The starting design was a 118-residue nanobody, modelled with all three CDR loops against helices and strands of its target, a bacterial polymerase nucleotidyl transferase domain-containing protein.

Target sequence: MTDQQTNDILIELKNKILQKYKLTEMRLFGSRARGDSGRHSDIDIFVRISDVNRATEEAVFDLAYETELAYNCLIDIFVFDDKALGGIHFWTPVYQNILREGLVI

Starting nanobody: EVQLVESGGGVVQPGGSLRLSCAASGFIVRFYKMAWYRQAAGIERELIASIKTARYINYVDSVKGRFTISRDNSENTMYLQMNSLRAEDTGLYYCARIGFYDRIYIYWGQGTLVTVSS

The two are predicted to dock like this:
Amino acid sequence: MTDQQTNDILIELKNKILQKYKLTEMRLFGSRARGDSGRHSDIDIFVRISDVNRATEEAVFDLAYETELAYNCLIDIFVFDDKALGGIHFWTPVYQNILREGLVI
Amino acid sequence: EVQLVESGGGVVQPGGSLRLSCAASGFIVRFYKMAWYRQAAGIERELIASIKTARYINYVDSVKGRFTISRDNSENTMYLQMNSLRAEDTGLYYCARIGFYDRIYIYWGQGTLVTVSS
């Protein structure tokens, strides 16, 4: 999968989420963000959404799955709520990696 | 409907091994943070291992190096390989799907019993 294909996939997923939710941030991270990915590497995605609950989380994962099927790719998606990023969640290894290497989409 | 079904528990001697399975239905395991908890008699459930991706796996110190959490996305199943079992590992083992805020959105299985005794 080319970098252009990855970017197209991310923009499409971003737009689908934006249709229903207050998406405040989306970042690509991991090997594709660092530029050291193989052709079949996962697409690591961080999204920050206002007012996340069980239904919101499930819906975003369903959108990611539909995107995987449409593009024959693998997505690892991490959904964060602005309210939950205070305190200990801010210091989690996954969130620190996203801040360090994440590319804003 | 979200369902989690644990299996693979049993009676084993100290130093032995068991592999626990958690078959999931109603959701796609690979997108969720999944975990194993255990409950010894008279004690609250304790988190022992969790997995979100191959890169984000956590263990409590008491099981690190002995237990391995993994998943098989084609079978929608999570596993716990338990080696070098000790008497203190005896308990009821639960798989869990952990939501964004941990405790508020946890779905539980019914548990599978592991007994380590000579």

Numbering ran sequentially along each chain, without an antibody scheme. The nanobody's CDR1 lay against target Phe61, Tyr65 and Glu68, CDR2 met the strand carrying target Phe78, and CDR3 reached target Arg54 and Asp81. All structures and binding effects here were computed and would need testing at the bench. Each candidate was compared with its parent, the best design up to that point.

The first candidate, Lys52Met in CDR2, was inferior by the score. The lysine had rested on target Phe78 and hydrogen-bonded to the backbone of target Ile77. Methionine cannot donate that bond, a plausible cost, although this candidate gave no reliable structure to inspect.

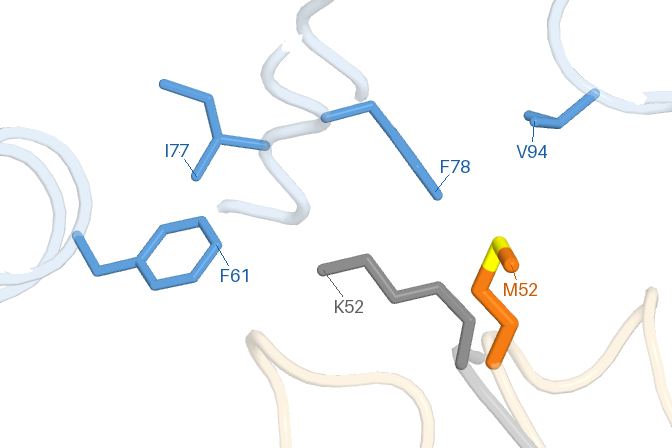
Lys52Met is shown with the old side chain in gray, the new one in orange, and target Phe61, Ile77, Phe78 and Val94 in blue. Dashes in these pictures mark polar contacts in a single prediction; the text counts only contacts that most of the models share.

For Tyr32Trp in CDR1, the predicted effect was neutral. The larger ring kept tyrosine's contact with target Phe61 and also reached target Glu57 and Glu58. That extra contact brought no evident benefit, so tyrosine stayed.

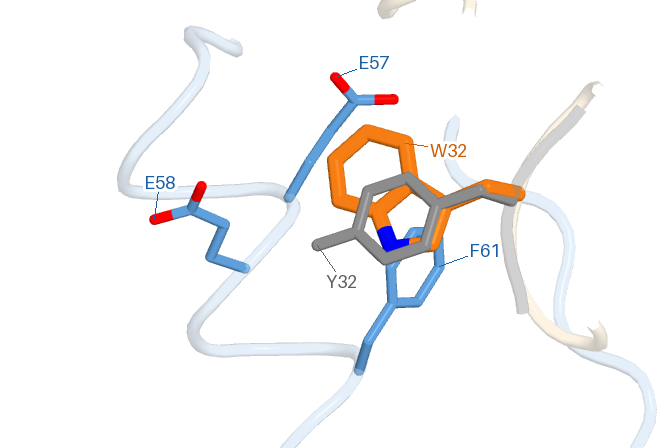
Tyr32Trp is shown beside target Glu57, Glu58 and Phe61.

Tyr32Phe, at the same position, was predicted to weaken binding. Phenylalanine retained the ring that had met target Phe61, but its placement was uncertain. Some polarity may help near the target's glutamates, though the parent showed no hydrogen bond from this hydroxyl to the target.

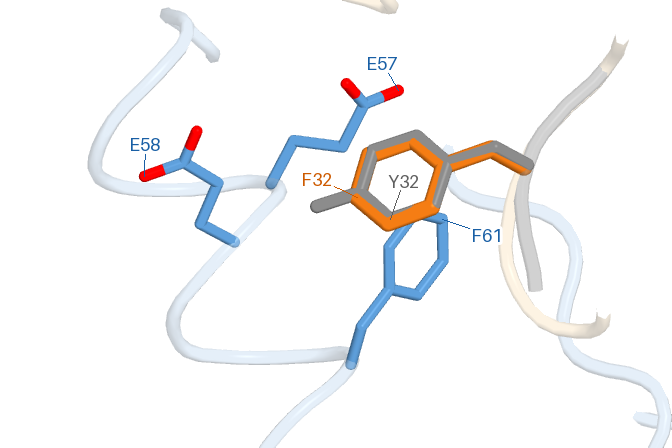
Tyr32Phe is laid onto the parent's pose, near target Glu57, Glu58 and Phe61.

Pairing Phe31Leu in CDR1 with Tyr101Phe in CDR3 had a negative predicted effect. Binder Phe31 had nestled among target Phe61, Ala64, Tyr65, Glu68 and Ile77, while binder Tyr101 hydrogen-bonded to target Asp81 and the backbone of target Ala84. Reduced packing or the missing hydroxyl could have been responsible, and no dependable model emerged.

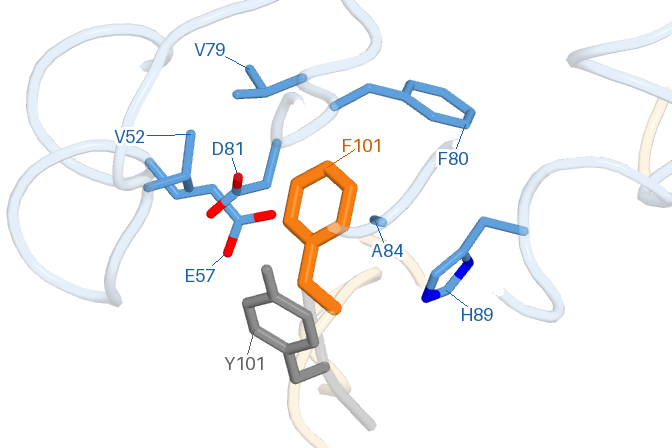
Tyr101Phe is shown with target residues including Asp81 and Ala84.

The candidate carrying Arg97Lys and Tyr107Lys, both in CDR3, was inferior by the score. Binder Arg97 had formed a salt bridge with target Glu58, and binder Tyr107 had leaned on target Arg54 and hydrogen-bonded to it. A lysine beside that arginine might be repelled, but with paired mutations and an unsettled pose, the cause stayed open.

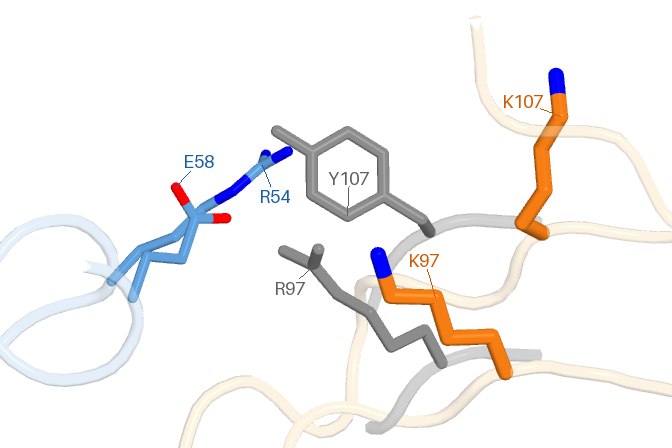
Arg97Lys and Tyr107Lys are shown with target Arg54 and Glu58.

Ile28Arg in CDR1 was predicted to strengthen binding and became the parent. Like isoleucine, arginine lay against target Tyr65, and elsewhere binder Arg97 no longer sat close to the like charge of target Arg54. That relief may have helped, as may a positive charge beside an acidic helix.

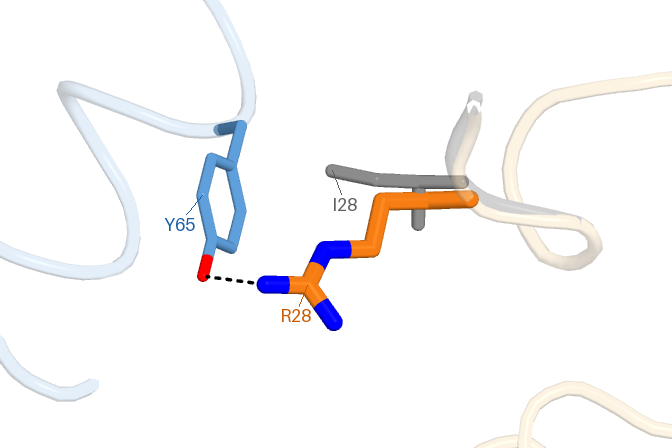
Ile28Arg is shown next to target Tyr65.

Asn58Asp in CDR2 was superior by the score and was carried forward. Neither residue touched the target consistently at this stage. Binder Arg28 gained a salt bridge with target Asp62, but no direct contact at the mutated position explained the improvement.

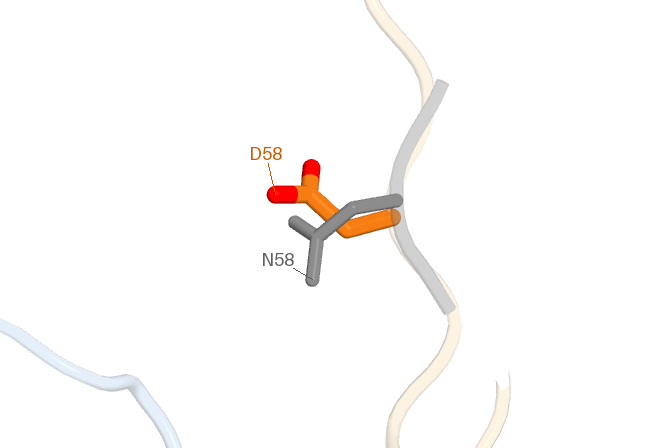
Asn58Asp is shown with no target residue near enough to draw.

With Tyr32Asn, the predicted effect was negative. Asparagine kept the contact with target Phe61 and added hydrogen bonds to target Arg54 and Glu58. However, binder Tyr107 let go of that arginine, and binder Phe100 lost its backbone hydrogen bond to target Glu57. The new bonds apparently came at the expense of more useful ones.

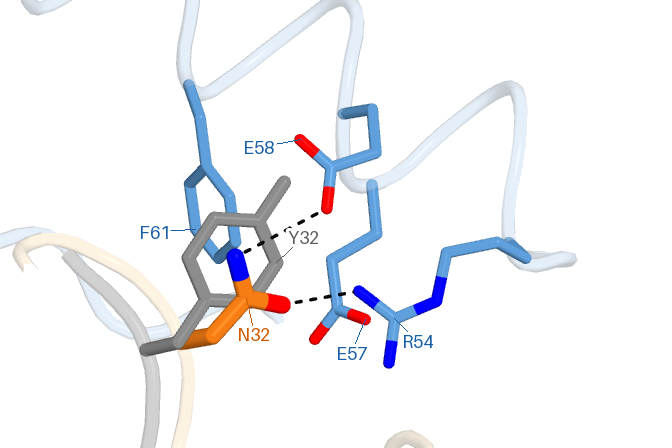
Tyr32Asn is shown among target Arg54, Glu57, Glu58 and Phe61.

Arg30Tyr in CDR1 together with Tyr105Ser in CDR3 was predicted to weaken binding greatly. Binder Arg30 had made a salt bridge to target Glu68, and binder Tyr105 had covered target Asn53 and Arg54. The candidate could not be placed reliably, and the loss of charge, of ring packing or of both may have been to blame.

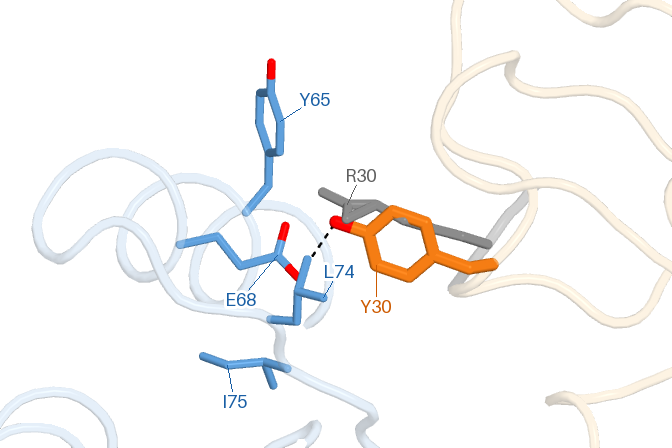
Arg30Tyr is shown with target Tyr65, Glu68, Leu74 and Ile75.

Thr53His in CDR2 was far inferior by the score. Histidine preserved threonine's packing against target Asp76 and Phe78 and added hydrogen bonds to target Asp44 and Asp76. Binder Arg71 gained a salt bridge to target Asp76, while binder Arg28 lost its bridge to target Asp62. These contacts did not account for so large a drop.

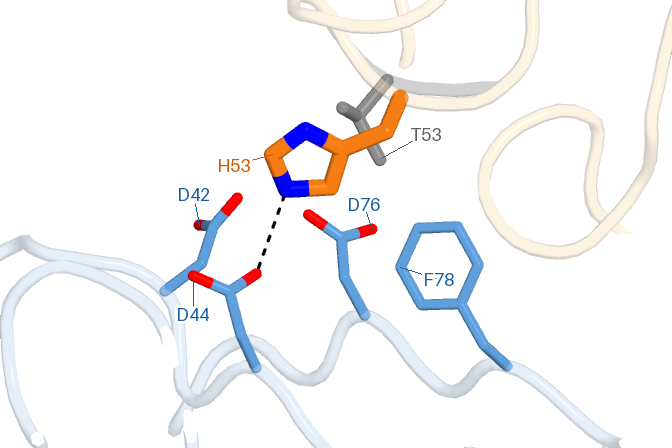
Thr53His is shown near target Asp42, Asp44, Asp76 and Phe78.

Combining Lys33Trp in CDR1 with Phe100Leu in CDR3 had a positive predicted effect, and both were kept. The lysine had lacked a steady partner, whereas tryptophan reached target Phe90. Leucine retained the backbone bond to target Glu57 and the contact with target Phe80, exchanging target Val79 for Val52, Asp81 and Trp91. Covering the target's aromatic patch probably helped, though this candidate could not apportion the credit.

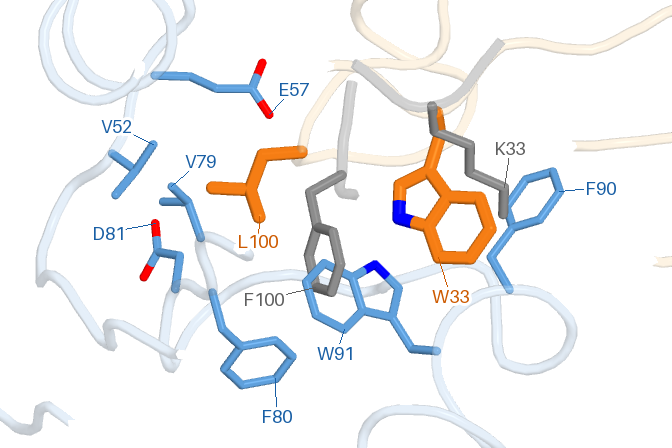
Lys33Trp and Phe100Leu are shown with target residues including Val52, Phe80, Phe90 and Trp91.

Lys52Arg was predicted to weaken binding. Arginine reproduced lysine's contacts with target Ile77 and Phe78 and added a salt bridge to target Asp76. Yet binder Thr53 lost touch with that aspartate, binder Arg28 with target Asp62, and binder Leu100 with target Phe80. The bulkier group may have disturbed the wider fit.

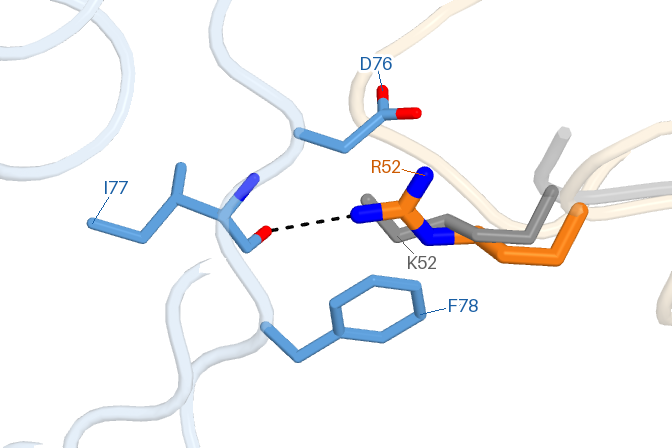
Lys52Arg is shown beside target Asp76, Ile77 and Phe78.

Trp33Ser was inferior to the parent by the score. Serine made no lasting contact where tryptophan had met target Phe90, and binder Ile98 lost that ring too. This isolated position 33 and suggested that its large side chain mattered.

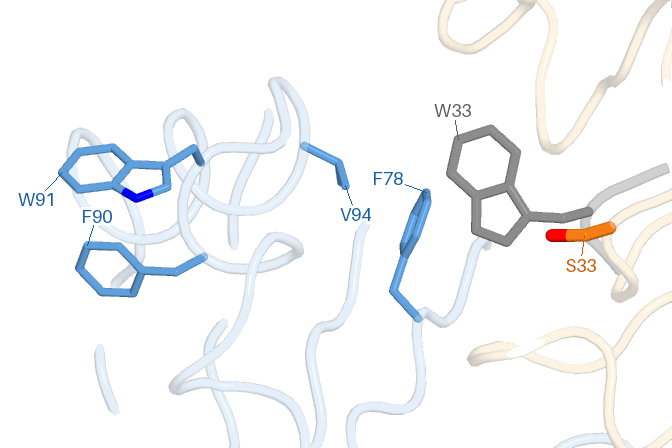
Trp33Ser is shown with target Phe78, Phe90, Trp91 and Val94.

Tyr101Phe, now on its own, came out about level and was not kept. Phenylalanine still touched target Ala84 but gave up target Lys83 and Asp81, including the hydrogen bond to the latter. The hydroxyl thus seemed dispensable, casting suspicion on Phe31Leu in the earlier pair, although the parent had since changed.

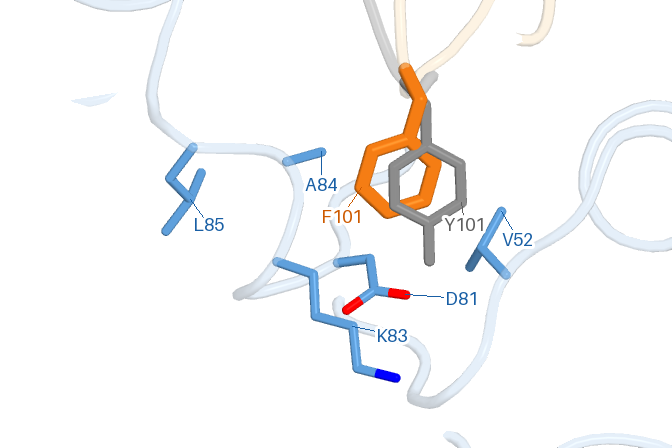
Tyr101Phe is shown near target Val52, Asp81, Lys83, Ala84 and Leu85.

Arg103Gly in CDR3 was predicted to strengthen binding and became the parent. Arginine had held no steady contact, and glycine only grazed target Lys83 and Ala84. Elsewhere, binder Leu100 left target Val52, Glu57 and Phe80 for Phe90, binder Tyr101 reached target Val52, and binder Trp33 gained target Val94. Glycine's flexibility may have let the loop settle differently.

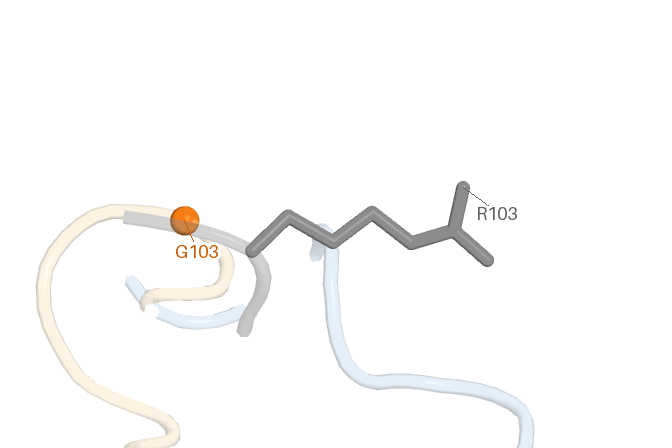
Arg103Gly is shown with the earlier binder laid onto the new pose and no target residue close enough to draw.

The predicted effect of Tyr101Asn was negative. In this parent, the tyrosine lay across target Val52, Asn53, Arg54 and Glu57. Asparagine instead hydrogen-bonded to target Asp81, while binder Leu100 lost target Phe90 and binder Tyr56 lost target Pro93. Since phenylalanine alone had been tolerated, the ring appeared to matter more than hydrogen bonding.

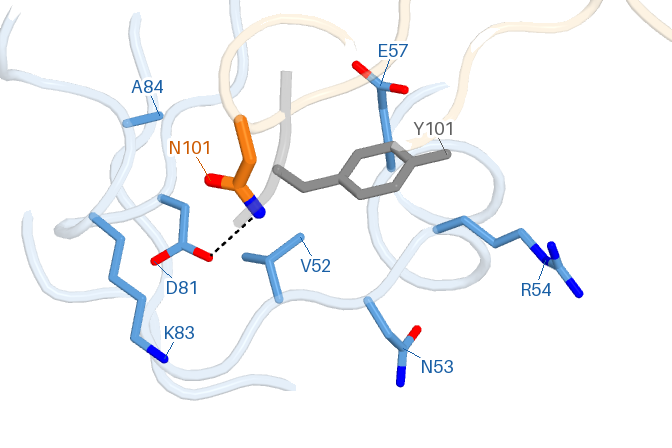
Tyr101Asn is shown with target residues including Val52, Arg54, Glu57 and Asp81.

The best design overall carried Ile28Arg, Lys33Trp, Asn58Asp, Phe100Leu and Arg103Gly. It was far superior to the start by the score, and its interface was modelled with confidence.

Final nanobody: EVQLVESGGGVVQPGGSLRLSCAASGFRVRFYWMAWYRQAAGIERELIASIKTARYIDYVDSVKGRFTISRDNSENTMYLQMNSLRAEDTGLYYCARIGLYDGIYIYWGQGTLVTVSS

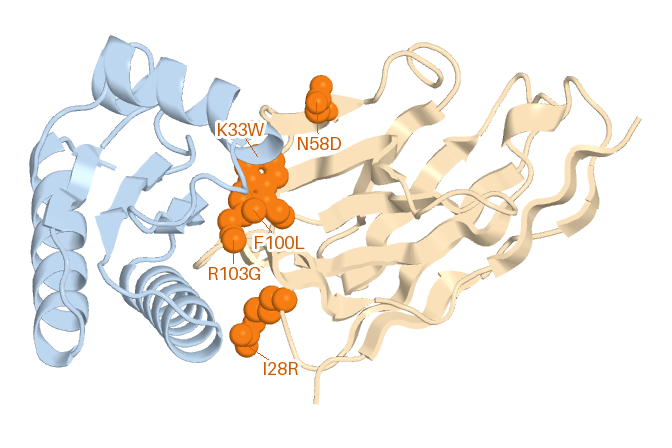
The whole final complex is shown with the target in pale blue, the binder in pale orange, and side chains differing from the start as orange spheres.

Along the target's acidic helix, the predictions favored arginines at binder positions 28, 30 and 97, with binder Phe31 and a tyrosine or tryptophan at 32 against target Phe61. At the target's strand, they preferred lysine at binder position 52 for the backbone hydrogen bond and a small threonine at 53. Around target Phe90 and Trp91, they favored hydrophobic cover from binder Trp33, accompanied by Ile98 and Leu100. Nearby, binder Tyr56 lay on target Phe78 and Val94, and binder Asp58 ended up hydrogen-bonded to target His89.

In CDR3, the predictions favored glycine at 103 and aromatic rings at 101 and 107 beside target Arg54. They argued against shrinking the rings at binder positions 32, 33 and 101, and against adding polar contacts that displaced existing ones.